# Minibinder mutations against a Pleomorphomonas metal-binding protein

Target, a metal-binding protein from Pleomorphomonas: MKSHLLAIALLAASTSLAGAAGQTVDVVLNEGCMCCHEWIAHMQAAGYTVNASELDYDAITARKTQLGIPEDAASCHTAVVGGYAIEGHVPAALVDRLLAEKPDAVGLAAPGMPLGSPGMGADADAEPFDVLLIGKDGATRVFATVEPDRG

Starting binder: QVPPFAALSEEEFERMRRKVERLLERILERLERRGRRRFRVTVEPVRFKDGGGLLRVLVGEDEFFISARDGRWYFYFDDNRDVHEIIDELRKEQ

Predicted starting complex, target first:
Amino acid sequence: MKSHLLAIALLAASTSLAGAAGQTVDVVLNEGCMCCHEWIAHMQAAGYTVNASELDYDAITARKTQLGIPEDAASCHTAVVGGYAIEGHVPAALVDRLLAEKPDAVGLAAPGMPLGSPGMGADADAEPFDVLLIGKDGATRVFATVEPDRG
Amino acid sequence: QVPPFAALSEEEFERMRRKVERLLERILERLERRGRRRFRVTVEPVRFKDGGGLLRVLVGEDEFFISARDGRWYFYFDDNRDVHEIIDELRKEQ
């Protein structure tokens, strides 16, 4: 019996359990946004606690401006986690990476509603999409390119 | 409460698509008469693994989605101001 657990226990067990657990996602969305609800379920399945609030369009738009989210990076819902903005259908794994790296940034965005992103399940029509890092100056850079699960 | 995504029969989906296309043609003609730039418009079906679906509406570089449940249309759009006018007009025609 090799105790690969000596090195593995050092790396895997302690950091994995502490990562997503205990983090709260505060989300604002429009009433009746079904894809927003599906994204919330995706984050919950990844171990996040989600607090959701339904706001009207003007209130959500004001929240995006206050957070420093560029108009061309906007999506249907807006979240905050760990002091970062998370705009739209960002995969939980990339939120995990953001929180681990702690860049000096506003947060992440997946602009629009990319088919195949979390909450937009579309196997046949899924396309690669970019998740952008939003800088404090409002400029964006590609944080990751997500390849859809084709099955 | 957010309505669950509803499955549409093929016949219901096609009827909805045709109605949306007719309404968009009228809306965009009306907006063009008011001096608005002509946009390329397409309405595409998007089918999900579980039998559900959406209509994807492309207007220029913008997009939004429409689903239906219990005779009502639900709109899925980002914070794009150009899209809001069209959605408001579609709601009036429903």

All structures and outcomes here were computed, so changes in binding are predictions with no laboratory measurement behind them.

## R81K

Arg81, in the binder's second helix, only grazed the target's Tyr57. With lysine there, the design scored level with the starting binder, which remained the incumbent. Lys81 hydrogen-bonded to Tyr57 through its backbone. One long, positively charged side chain could apparently stand in for another.

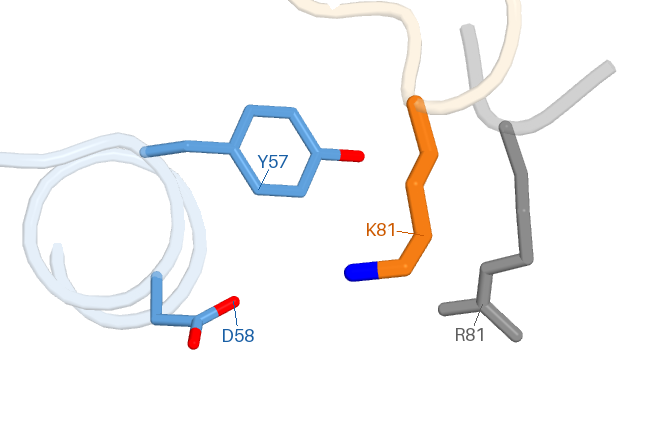
R81K near the target's Tyr57 and Asp58, with the old side chain gray, the new one orange and target residues blue. Throughout, dashed lines are the polar contacts of just the one model drawn; the description keeps to bonds found in a majority of the models.

## K49P

The binder's Lys49 lay in a loop and made no lasting contact with the target. Proline left the score essentially unchanged and was not kept. It found no partner either. Elsewhere, binder Tyr74 reached target Gly32, while binder Asp79 left target Tyr57. The loop seemed to tolerate proline's rigid backbone without profiting from it.

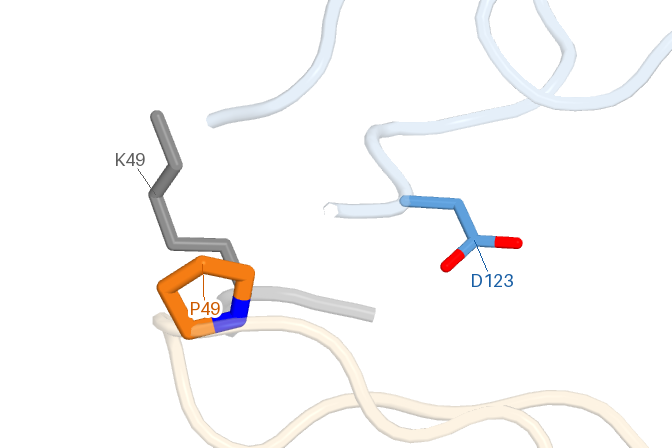
K49P, shown with the target's Asp123.

## P3H+R47E

The binder's Pro3, in the N-terminal loop, had no regular partner, and its Arg47, on the first strand, brushed target Asp125. By the score, this pair of mutations tied with the incumbent and was set aside. His3 lightly touched target Glu38, and Glu47 made no persistent contact. Such marginal contacts probably mattered little, even with a charge reversed.

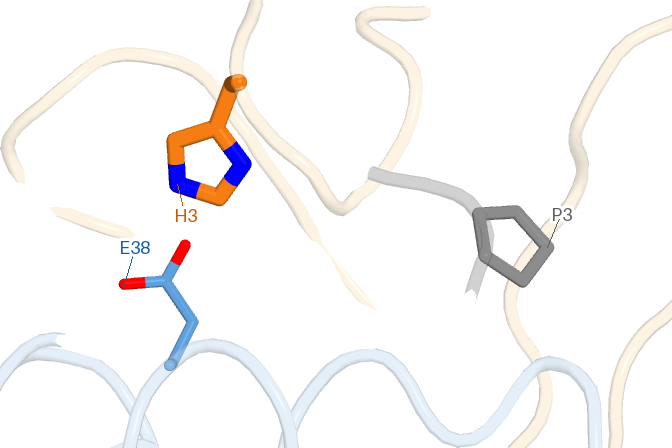
P3H beside the target's Glu38, with the old binder laid onto the new pose.

## F48Q+D79Q

Phe48, on the binder's first strand, rested against target Ala122, and the binder's loop residue Asp79 lay against target Tyr57 and Lys64. The design with two glutamines was superior by the score and became the incumbent.

Gln48 stayed against Ala122 and added a hydrogen bond to its backbone. Gln79 contacted target Tyr57, Ile60 and Cys76, hydrogen-bonding to the backbone of the last. The pose shifted, bringing binder Val46 to target Asp123, binder Lys49 to target Gly151, and binder Arg69 into a salt bridge with target Glu38. Glutamine can donate hydrogen bonds to exposed backbone, which plausibly suited both sites, but this design could not divide the credit.

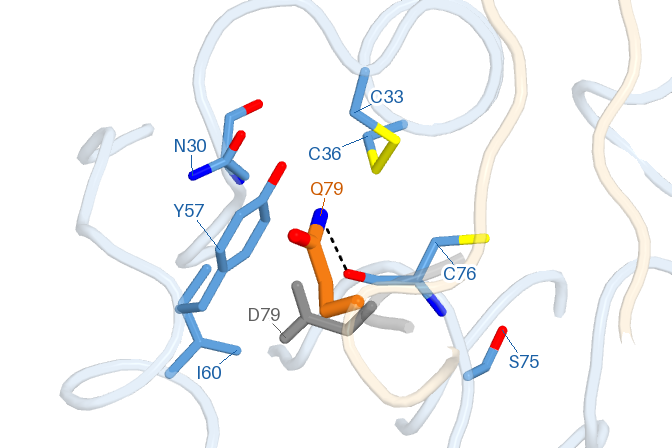
D79Q among target residues including Tyr57, Ile60 and Cys76, with the old binder laid onto the new pose.

## F5H

In the binder's N-terminal loop, Phe5 leaned on target Gly121. Histidine made the design far superior by the score, and it took over as incumbent.

His5 itself only skimmed target Glu38 and Gly121. Binder Pro3 now met target Met34, binder Asp78 met target Cys76, and binder Gln79 hydrogen-bonded to target Asn30, although binder Asn80 lost its bond to the backbone of target Ser75. Removing a bulky hydrophobic ring may have let the binder settle differently, since histidine's own contacts hardly explained so large a gain.

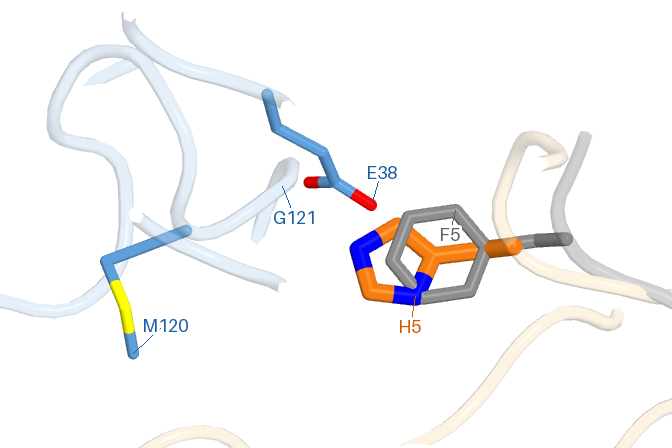
F5H with the target's Glu38, Met120 and Gly121.

## Q48F

This mutation restored the binder's original phenylalanine in place of Gln48, which touched target Ala122 and hydrogen-bonded to its backbone. The result was far inferior by the score, so glutamine stayed.

Phe48 lay against target Met120 and Gly121, with no means of making that bond. The binder's fourth strand picked up contacts with target Gly32 and Cys33 but lost two hydrogen bonds: the backbone link from Phe75 to target Met34, and Tyr76 to target Glu38. This reversion isolated the value of Gln48 in the incumbent and suggested that its polar anchor helped hold the wider pose.

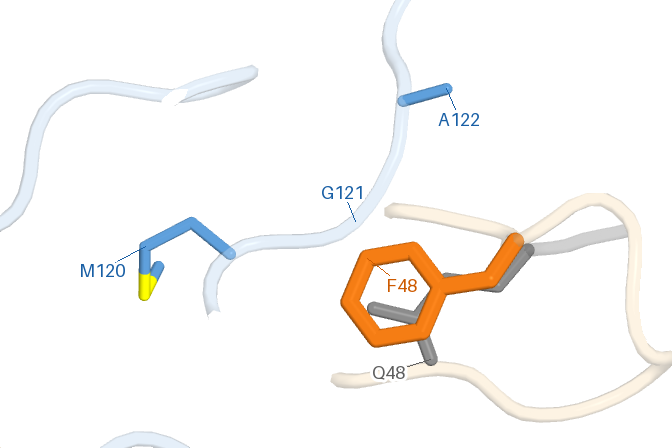
Q48F near the target's Met120, Gly121 and Ala122, with the old binder laid onto the new pose.

## F77V

Phe77, in the loop after the binder's fourth strand, covered target Asn30, Gly32 and Cys33. Valine proved far inferior by the score and was rejected.

Val77 made only glancing contact with target Cys76 and Met113. The hydrogen bonds from binder Tyr76 to target Glu38 and binder Gln79 to target Asn30 disappeared. A broad ring can lie flat over the backbone exposed at a glycine, and valine was probably too small to cover that surface.

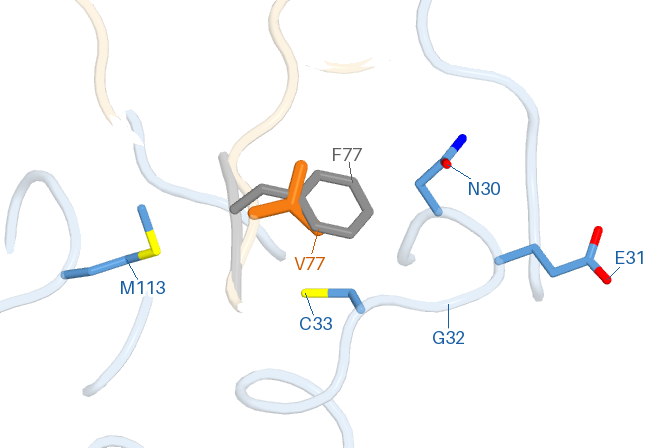
F77V with the target's Asn30 through Cys33 and Met113.

## L54Q+R91K

Leu54, on the binder's second strand, sat at the fringe of target Leu115 and Met120, while Arg91, in its second helix, just reached target Glu31 and Gly32. The score placed this design far below the incumbent, and neither mutation was kept.

Gln54 had no consistent target contact, and Lys91 hydrogen-bonded to the backbone of Glu31. Binder Val46 came away from target Leu115, and binder Tyr76 from target Met120. A polar residue at 54 may have loosened this hydrophobic cluster, though neither mutation was tested alone.

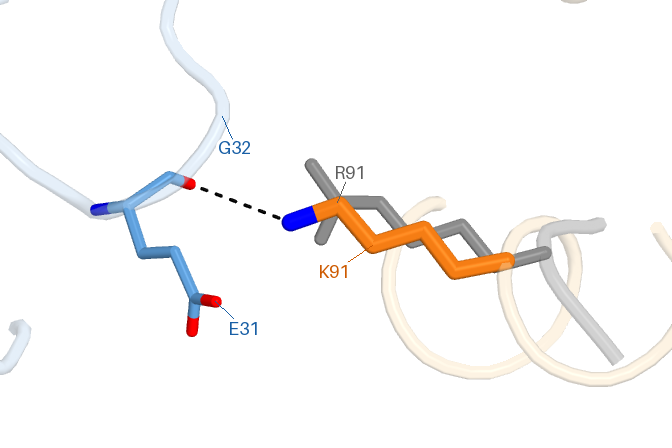
R91K beside the target's Glu31 and Gly32.

## H5N

The binder's His5 had only faint contact with target Glu38 and Gly121. Asparagine was neither superior nor inferior by the score, and histidine was retained. Asn5 did not reliably touch the target, and binder Pro3 slipped off target Met34. Because both polar residues served, the earlier gain likely came from removing phenylalanine rather than from a particular histidine contact.

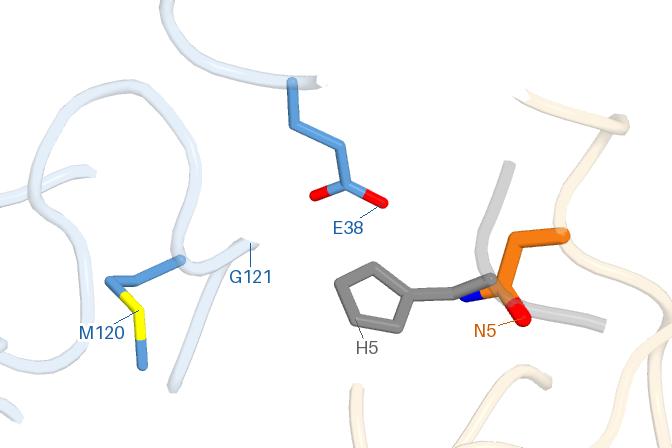
H5N with the target's Glu38, Met120 and Gly121.

## H84N

His84, in the binder's second helix, nestled against target Asn30 and Tyr57. With asparagine the design was inferior by the score and was dropped.

Asn84 scarcely reached either partner. Binder Asp78 and Gln79 formed hydrogen bonds to the backbone of target Cys76, but Gln79 gave up its bond to Asn30. The larger histidine ring probably filled the space between Asn30 and Tyr57 better.

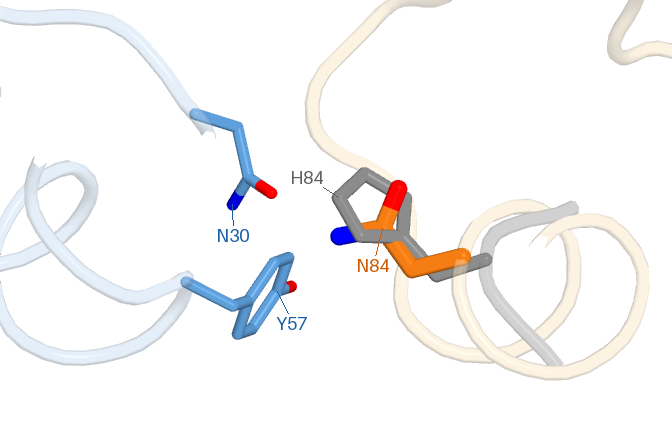
H84N with the target's Asn30 and Tyr57.

## P3I

In the incumbent, the binder's Pro3 rested on target Met34. The score did not distinguish isoleucine from proline, so proline stayed. Ile3 merely brushed Met34 and target Glu38, suggesting that close contact from this loop position was dispensable.

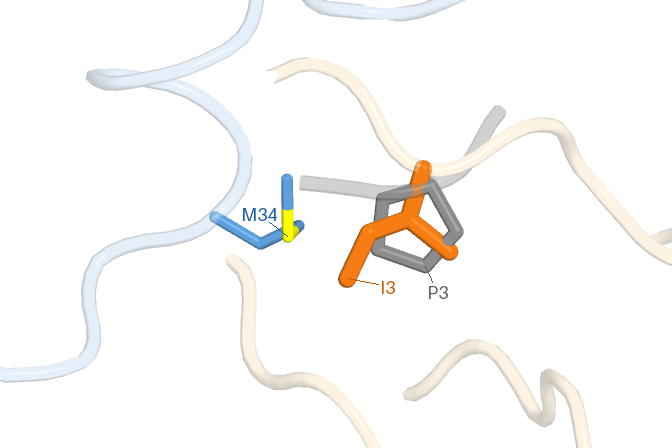
P3I next to the target's Met34.

## F75V

Phe75, on the binder's fourth strand, engaged target Met34 through a hydrogen bond between their backbones. Far inferior by the score, the valine design did not displace the incumbent.

Val75 kept that bond, so the position's own contacts did not explain the loss. Further along the binder, Gln79 lost its hydrogen bonds to target Asn30 and Tyr57. The phenylalanine ring may have supported the binder's own structure and thereby positioned that loop.

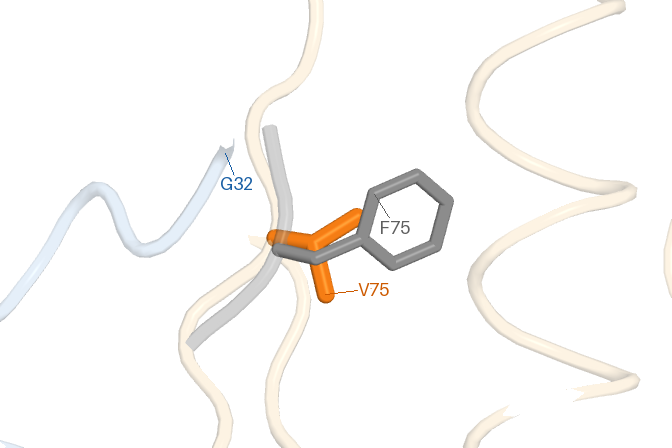
F75V, shown with the target's Gly32.

## V46I

Val46, on the binder's first strand, sat against target Leu115. Isoleucine was superior by the score, making this design the new incumbent.

Ile46 kept Leu115 and also reached target Asp123. Binder Arg69 gained contact with target Met34, while binder Asp78 left target Ser75 and binder Arg81 lost a backbone hydrogen bond to target Tyr57. Isoleucine retains the branched shape that suits a strand, and its extra carbon likely filled the space beside Leu115 more fully.

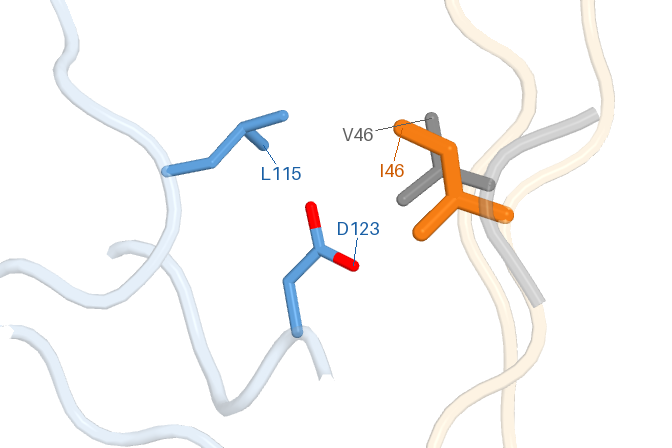
V46I with the target's Leu115 and Asp123.

## L8I+D78L

Of these two binder loop residues, Leu8 had no settled contact with the target and Asp78 touched target Cys76. Together the mutations were inferior by the score and were discarded.

Ile8 stayed clear of the target, while Leu78 spread across target Ser75, Cys76, Gly112 and Met113. Neighboring binder Gln79 gained a hydrogen bond to the backbone of Cys76 but lost those to target Tyr57, and binder Arg69 left target Met34. Leucine's wider contact may have pulled the loop out of place, although an effect of L8I could not be excluded.

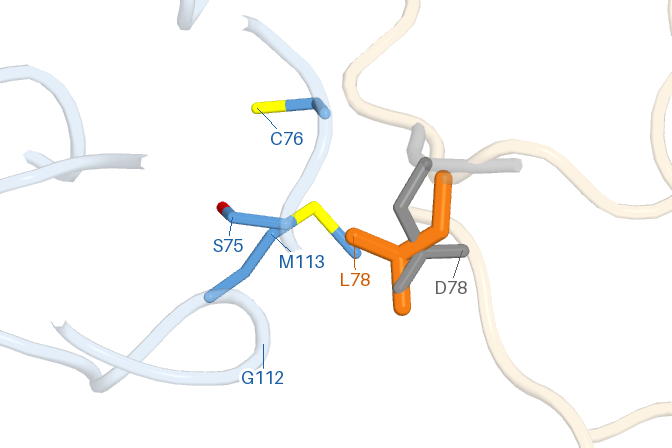
D78L among the target's Ser75, Cys76, Gly112 and Met113.

## R81A

By now the binder's Arg81 lay along target Tyr57 and formed a salt bridge with target Asp58. Cutting it back to alanine gave a design far inferior by the score, and arginine stayed.

Ala81 hardly reached Tyr57 and could not pair with Asp58. Binder Gln79 also traded hydrogen bonds to target Asn30, Thr61 and the Tyr57 backbone for one to the backbone of target Cys76. Since lysine had been tolerated in the starting binder, length and positive charge were probably what mattered.

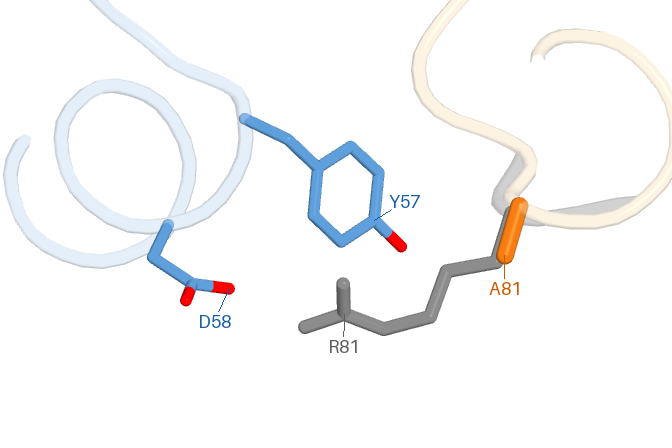
R81A with the target's Tyr57 and Asp58.

## D78L+I87V

The binder's Asp78, which touched target Cys76, again became leucine, this time alongside a mutation of Ile87, a second-helix residue with no stable target contact. This combination was far inferior by the score and was not adopted.

Leu78 again contacted target Ser75, Cys76, Gly112 and Met113, and binder Arg69 again left target Met34. Val87 remained out of contact. Two losses cast suspicion on D78L, but it was never tested alone, and valine may have weakened the binder's internal packing.

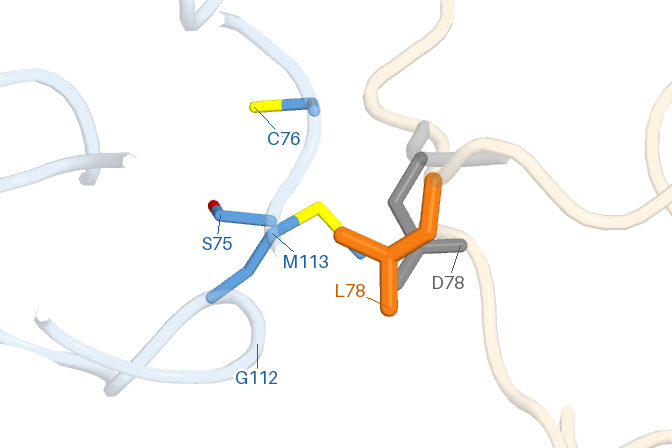
D78L, from the design with I87V, among the target's Ser75, Cys76, Gly112 and Met113.

## The final design

The best design carried F5H+V46I+F48Q+D79Q. It was far superior to the starting binder by the score, and its interface was predicted with confidence.

Final binder: QVPPHAALSEEEFERMRRKVERLLERILERLERRGRRRFRVTVEPIRQKDGGGLLRVLVGEDEFFISARDGRWYFYFDQNRDVHEIIDELRKEQ

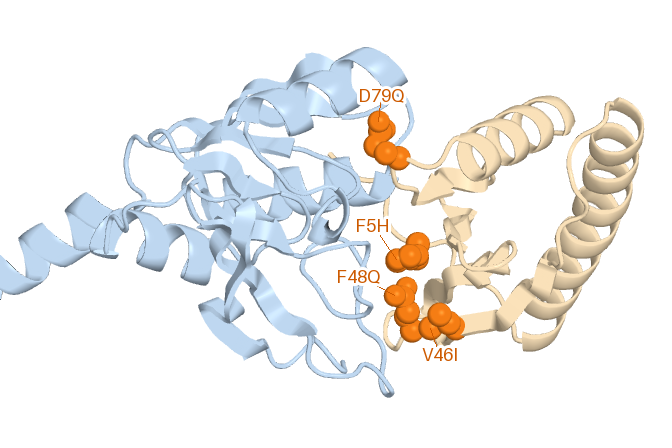
The final complex, with the target pale blue, the binder pale orange and side chains that differ from the start as orange spheres.

## What the target wants from a binder

The predictions favored a binder strand running past target Met34, with Phe75 pairing backbone to backbone and Tyr76 contacting target Met34, Cys35 and Met120 while hydrogen-bonding to target Glu38. Binder Arg69 added a salt bridge to Glu38, and Phe77 covered target Asn30, Gly32 and Cys33. Phenylalanine was strongly preferred to valine at both 75 and 77.

Around target Leu115, the modelled interface used hydrophobic side chains, with isoleucine preferred at binder position 46 and the unvaried Phe65 also reaching target Met113 and Met120. The nearby backbone of target Ala122 favored a polar partner, glutamine, at binder position 48.

Target Tyr57 was held by three binder residues: Gln79, which also hydrogen-bonded to target Asn30 and Thr61; a long, positive residue at 81, facing target Asp58; and the ring of His84. Designs that lost the bonds from Gln79 to Asn30 or Tyr57 were repeatedly inferior.

The predictions argued against phenylalanine at binder positions 5 and 48, and against the small replacements tried at 75, 77, 81 and 84. Leucine at 78 and glutamine at 54 remained suspect, though each appeared only in paired mutations. Position 3 was permissive, and position 5 accepted either histidine or asparagine.